Biochemist: The target is the bacteriocin immunity protein of Streptococcus suis: METREKIMEELINLILNPTTTAEERKLLVAYKQEFERTRDTERTILALAESIRKLAVRNVFYRISLSPGLSQFYKKISAYGEWEKNLGRGLIATGIIR

The starting antibody Fv, numbered sequentially along each chain, is: VH: QVQLVQSGAEVKKPGASVKVSCKAFGYTFTDALIHWVRQAPGQGLEWVGWINPENGQTNYAQKFQGRVTMTRDTSISTAYMELSRLRSDDTAVYYCARQFMGRVEMDIWGQGTMVTVSS VL: DIQMTQSPSSVSASVGDRVTIACRASESVDFLLNWYQQRPGKAPQLLIYAANKLQSGVPSRFSGSGSGTDFTLTINSLQPEDFATYYCQQMFGDAITFGGGTKLEIK

Structural biologist: Every structure and binding outcome here comes from computation rather than experiment.

Biochemist: Would swapping the parent sequence for the heavy-chain R103W variant improve our hit?

Structural biologist: No, a large predicted setback. R103, in CDR-H3, only grazes target L16, yet with tryptophan the complex cannot be placed reliably. That faint contact doesn't explain the loss.

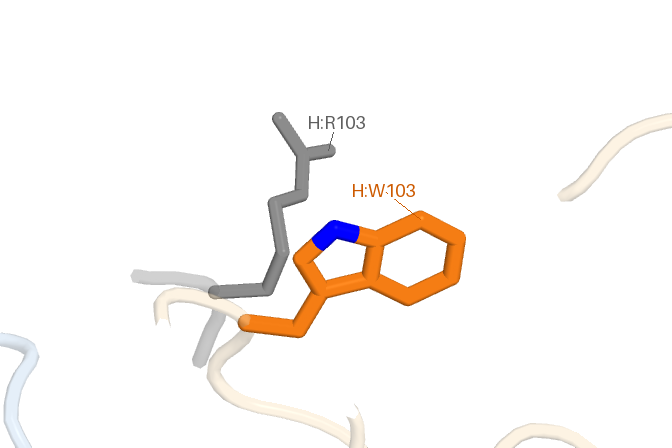
Heavy-chain R103W, with the old side chain gray and the new one orange; target residues, blue in close-ups, are too distant to appear. In every panel, a dashed line is a polar contact in that particular model; the text counts only contacts that most of the models share.

Biochemist: How does light-chain E27W affect the favourability of binding?

Structural biologist: It is essentially unaffected in the prediction. This CDR-L1 glutamate brushes target K26, and tryptophan rests against it more fully, to no evident benefit. E27 stays.

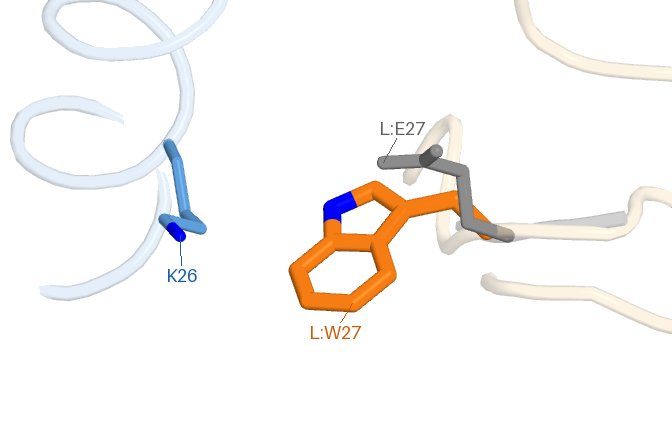
Light-chain E27W beside target K26.

Biochemist: With light-chain M91E, does the binder hold on any differently?

Structural biologist: Yes, it is predicted to lose much of its hold. M91, in CDR-L3, lightly touches target R25, and glutamate leaves the binding arrangement uncertain. Despite the nearby arginine, this spot may tolerate charge poorly.

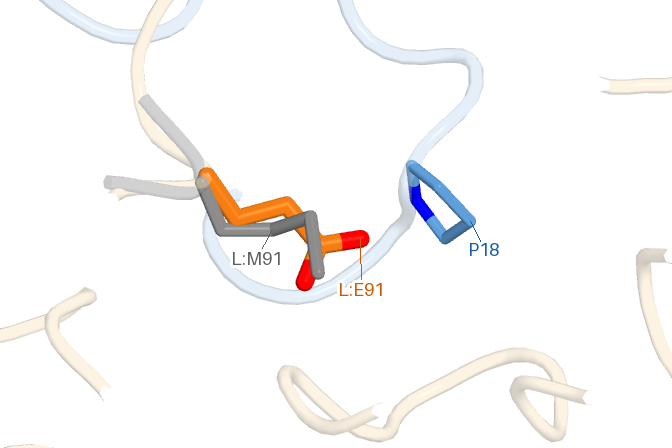
Light-chain M91E with target P18.

Biochemist: Are light-chain D30N and M91A together likely to harm binding?

Structural biologist: No, they are predicted to help, and both enter the parent sequence. In CDR-L1, N30 still lies against target V29 but lacks aspartate's hydrogen bond to target Q33. A91 skims target R25 as methionine does, and heavy-chain W50 now meets target T19. Shedding charge or bulk may let the antibody settle better, but I can't credit either edit alone.

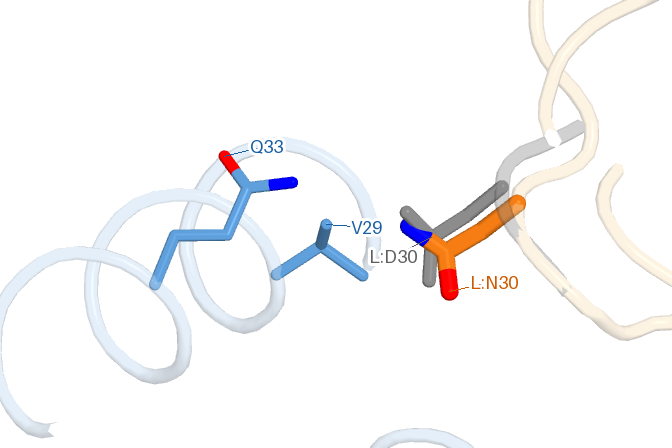
Light-chain D30N with target V29 and Q33.

Biochemist: Your verdict on light-chain F92D: help, hindrance or neither?

Structural biologist: A major predicted hindrance. F92, in CDR-L3, lays its ring against target R25 and K26 and has a backbone hydrogen bond with R25. Aspartate yields no dependable arrangement. Arginine and lysine have long hydrocarbon stems, and covering those may matter more than matching their charge.

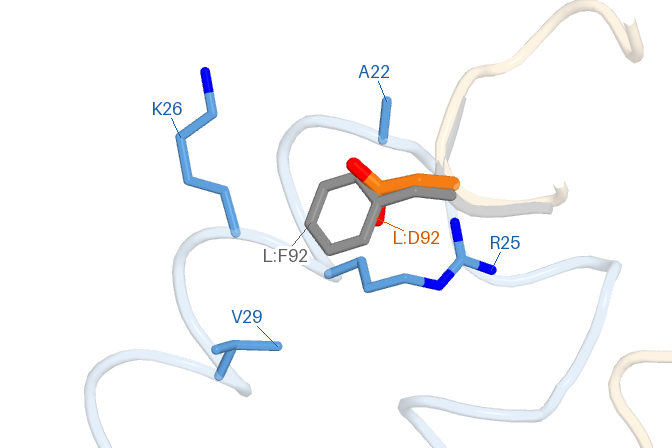
Light-chain F92D with target A22, R25, K26 and V29.

Biochemist: Would light-chain F92N improve on the parent sequence?

Structural biologist: No, a predicted setback. The backbone hydrogen bond with target R25 survives, but the packing against R25 and K26 goes. So does a salt bridge that the current parent sequence makes between light-chain E27 and target K26. Asparagine is probably too small and polar to replace the ring.

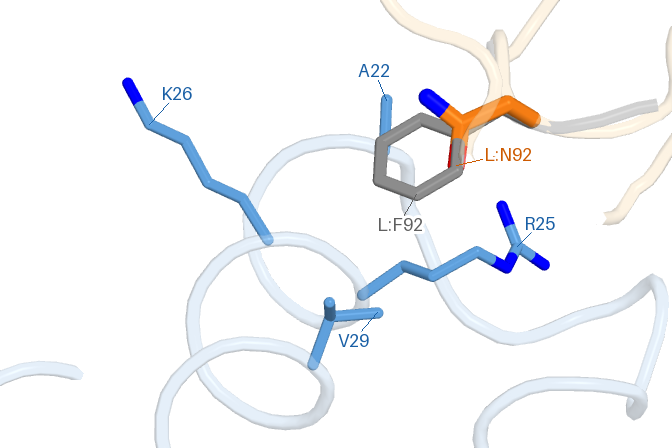
Light-chain F92N with target A22, R25, K26 and V29.

Biochemist: What does light-chain F31I do to the favourability of binding?

Structural biologist: The prediction hardly moves. F31, in CDR-L1, sits against target I15 and L16, while isoleucine makes no lasting contact. That hydrophobic packing seems dispensable, though F31 is retained.

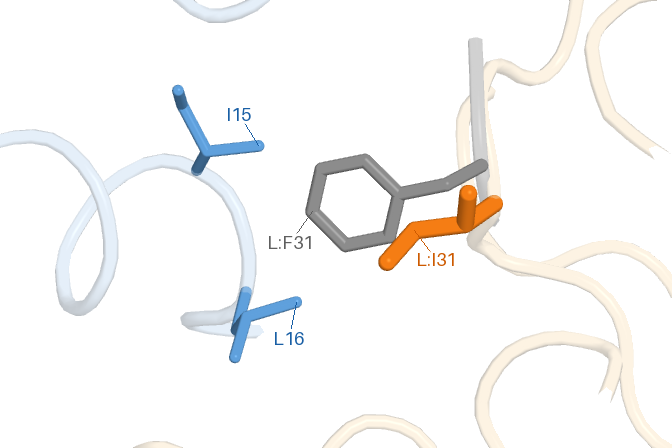
Light-chain F31I with target I15 and L16.

Biochemist: If we swap in heavy-chain G102N, does the grip change?

Structural biologist: Yes, the modelled grip improves, and N102 is carried forward. In CDR-H3, glycine grazes target L16 and P18, whereas asparagine grazes target N13 and L16. Such light contacts explain little, although replacing a flexible glycine might steady the loop.

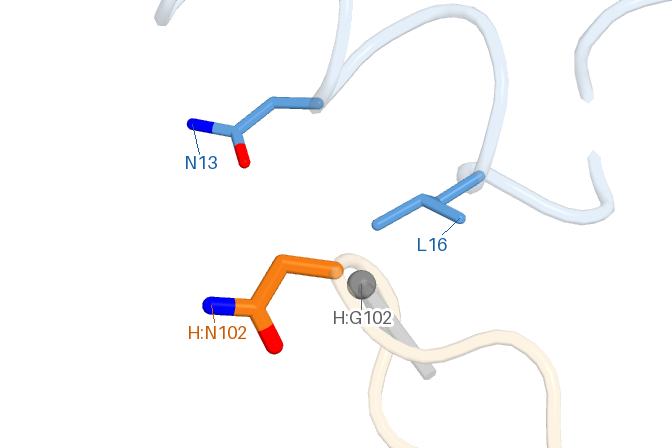
Heavy-chain G102N with target N13 and L16.

Biochemist: Is light-chain F92E likely to be harmful?

Structural biologist: Yes, it is expected to be very harmful. Glutamate preserves both the backbone hydrogen bond and the packing with target R25, but gives up the ring's contact with target K26. Again, opposite charge appears a poor substitute for an aromatic surface.

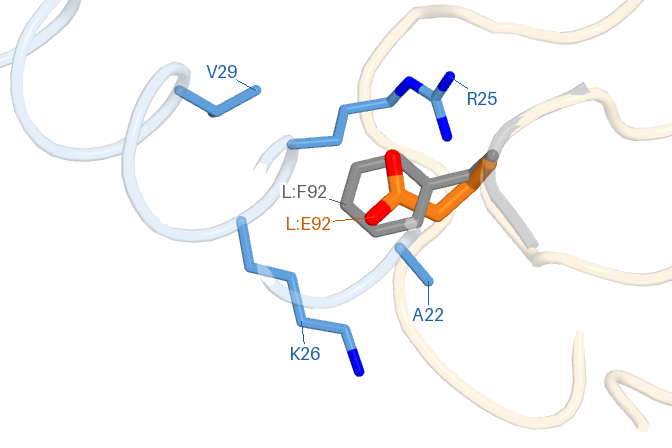
Light-chain F92E with target A22, R25, K26 and V29.

Biochemist: And light-chain F92I: help, hindrance or neither?

Structural biologist: A large hindrance in the prediction. Isoleucine keeps phenylalanine's contacts with target R25 and K26. Elsewhere, light-chain L32 loses its packing against target R25, while light-chain D94 gains some against target A22. The contacts don't fully explain so large a drop, but I infer that shape matters as well as hydrophobicity.

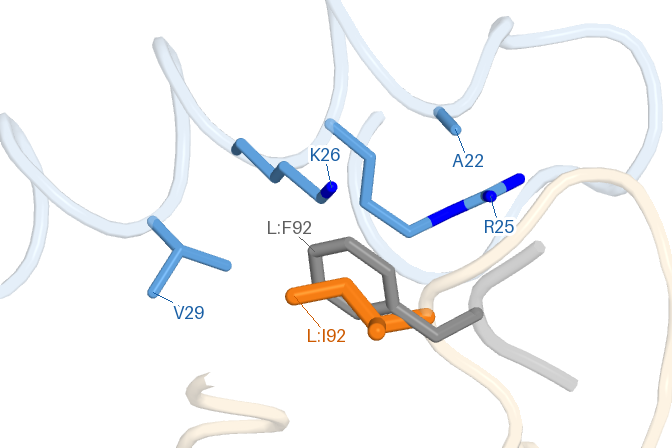
Light-chain F92I with target A22, R25, K26 and V29.

Biochemist: Would the heavy-chain L33V variant give us a better hit?

Structural biologist: Yes, a predicted improvement, and it becomes the parent sequence. Both side chains, in CDR-H1, rest on target P18. With valine, heavy-chain M101 gains packing against target N17, heavy-chain V104 against target L16, and light-chain D94 against target A22, although the salt bridge from light-chain E27 to target K26 goes. The shorter side chain may let neighbouring loops come closer.

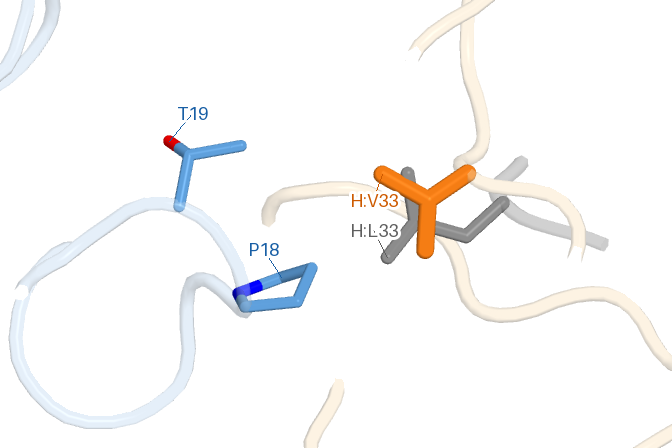
Heavy-chain L33V with target P18 and T19.

Biochemist: How does binding favourability respond to heavy-chain M101Y?

Structural biologist: It is computed to be about the same, so M101 stays. This CDR-H3 methionine lies against target N17 and P18. Tyrosine covers target N17 and T19 instead, adding a hydrogen bond between its backbone and that of N17. The gains and losses may cancel.

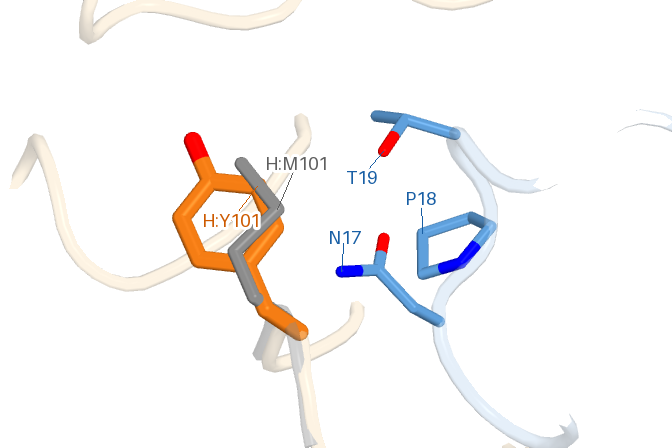
Heavy-chain M101Y with target N17, P18 and T19.

Biochemist: Does light-chain D94F change the hold on the target?

Structural biologist: Yes, the predicted hold weakens. D94, in CDR-L3, nestles against target A22 and hydrogen-bonds to its backbone. Phenylalanine's side chain cannot make that bond and only brushes A22, which plausibly accounts for the loss.

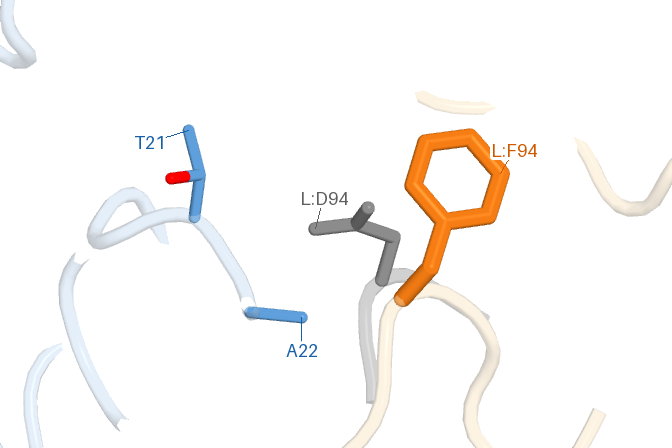
Light-chain D94F with target T21 and A22.

Biochemist: Should we expect harm from heavy-chain Q99F?

Structural biologist: Yes, severe harm is predicted. Q99, in CDR-H3, hydrogen-bonds to the backbone of target L16 and presses against target P18. Phenylalanine loses the bond and scarcely reaches P18. New packing between light-chain L32 and target L16 apparently cannot replace that polar anchor.

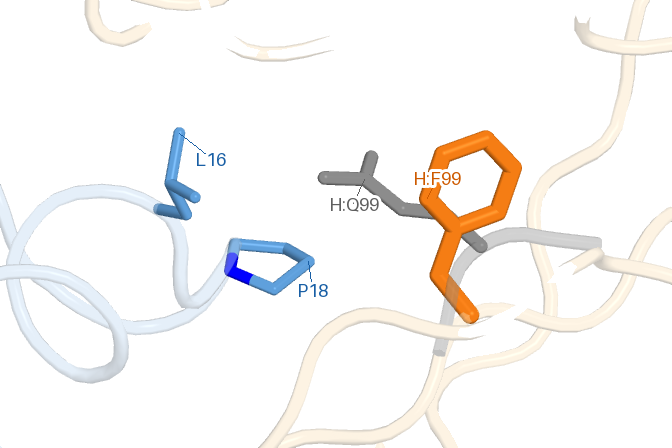
Heavy-chain Q99F with target L16 and P18.

Biochemist: What is your verdict on heavy-chain F100Y with light-chain F92G?

Structural biologist: A substantial predicted hindrance. F100, in CDR-H3, just touches target P18, and tyrosine has no persistent contact. G92 keeps the backbone hydrogen bond with target R25 but has no side chain to cover R25 and K26. Earlier steps make the missing ring my suspect, though this step cannot separate the edits.

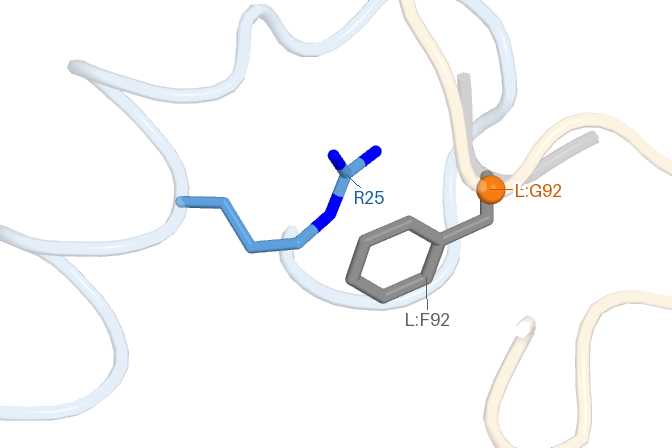
Light-chain F92G with target R25, the old binder laid onto the new pose.

Biochemist: Would switching to light-chain D94N improve our hit?

Structural biologist: No, it is modelled as a lateral change, and D94 stays. Asparagine loses the packing against target A22 but keeps the hydrogen bond to its backbone. Set beside D94F, that suggests the bond is what counts.

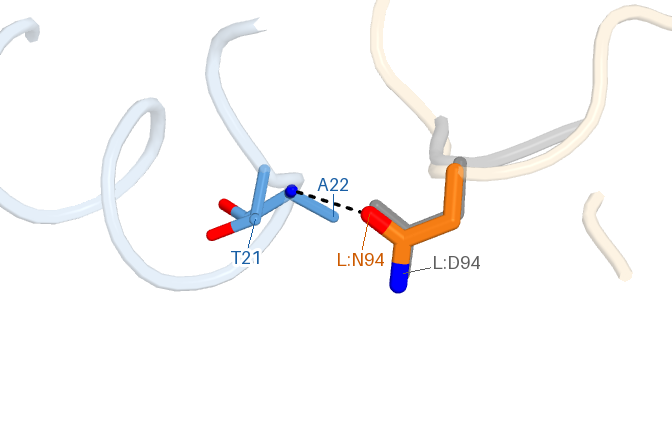
Light-chain D94N with target T21 and A22.

Biochemist: How do heavy-chain V33Y and light-chain G93A together affect favourability?

Structural biologist: It falls sharply in the prediction. In the parent sequence, V33 rests on target P18, and G93, in CDR-L3, skims target A22 and R25. The variant has no trustworthy placement. Both edits add bulk, so crowding at either site is plausible.

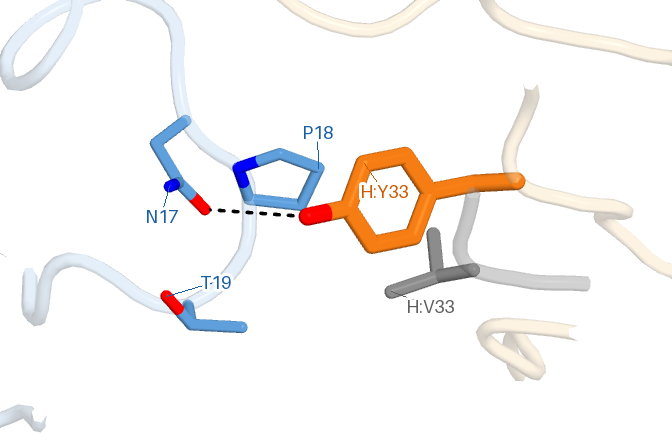
Heavy-chain V33Y with target N17, P18 and T19.

Biochemist: With heavy-chain F100T and light-chain G93R, does the binder hold on differently?

Structural biologist: Yes, its computed hold is far weaker. Before and after, position 100 only grazes target P18, and position 93 target A22 and R25. Heavy-chain M101 picks up target T19 and light-chain D94 picks up target T21, but light-chain L32 loses its packing against target R25, as with F92I. That loss may matter, and either edit could be responsible.

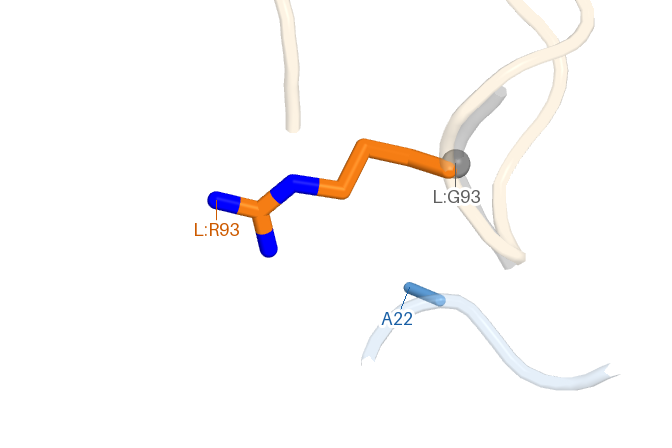
Light-chain G93R beside target A22.

Biochemist: Which design ranks best overall?

Structural biologist: The one carrying heavy-chain L33V and G102N with light-chain D30N and M91A. It is predicted to bind far better than the start, with a confidently modelled interface: VH: QVQLVQSGAEVKKPGASVKVSCKAFGYTFTDAVIHWVRQAPGQGLEWVGWINPENGQTNYAQKFQGRVTMTRDTSISTAYMELSRLRSDDTAVYYCARQFMNRVEMDIWGQGTMVTVSS VL: DIQMTQSPSSVSASVGDRVTIACRASESVNFLLNWYQQRPGKAPQLLIYAANKLQSGVPSRFSGSGSGTDFTLTINSLQPEDFATYYCQQAFGDAITFGGGTKLEIK

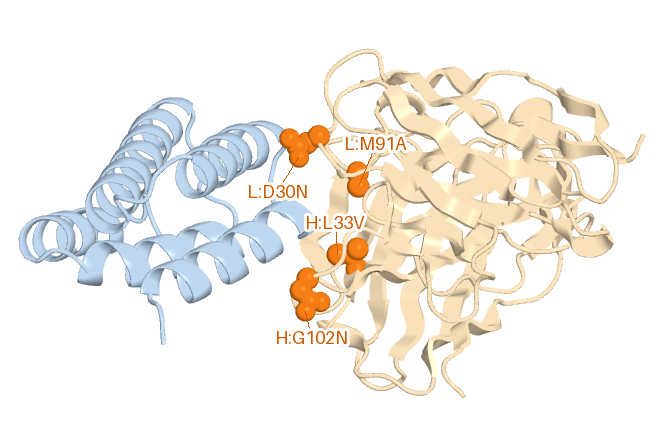
The final complex, target pale blue and binder pale orange, with side chains that differ from the start as orange spheres.

Biochemist: So what does this target want from a binder?

Structural biologist: Around target L16 and the loop from N17 to T19, the predictions favour a compact hydrophobic residue at heavy-chain 33, against P18, and a glutamine at heavy-chain 99, bonding to the L16 backbone. Heavy-chain W50, M101 and V104 complete that patch, with tyrosine tolerated at 101. Asparagine is preferred to glycine at heavy-chain 102, and in the final complex it rests against target N13.

Along the helix bearing target A22, R25, K26 and V29, they favour phenylalanine at light-chain 92 and a small hydrogen-bonding residue, aspartate or asparagine, at light-chain 94. Light-chain L32 packing against R25 looks worth preserving, and light-chain N30 and A91 are favoured as a pair. Light-chain 27 and 31 seem more forgiving.

The predictions argue against glutamate at light-chain 91, giving up the ring at light-chain 92, and aromatic replacements at light-chain 94 or heavy-chain 99 and 103. Enlarging heavy-chain V33 or light-chain G93, or altering heavy-chain F100, also looks risky, though that evidence comes from paired edits.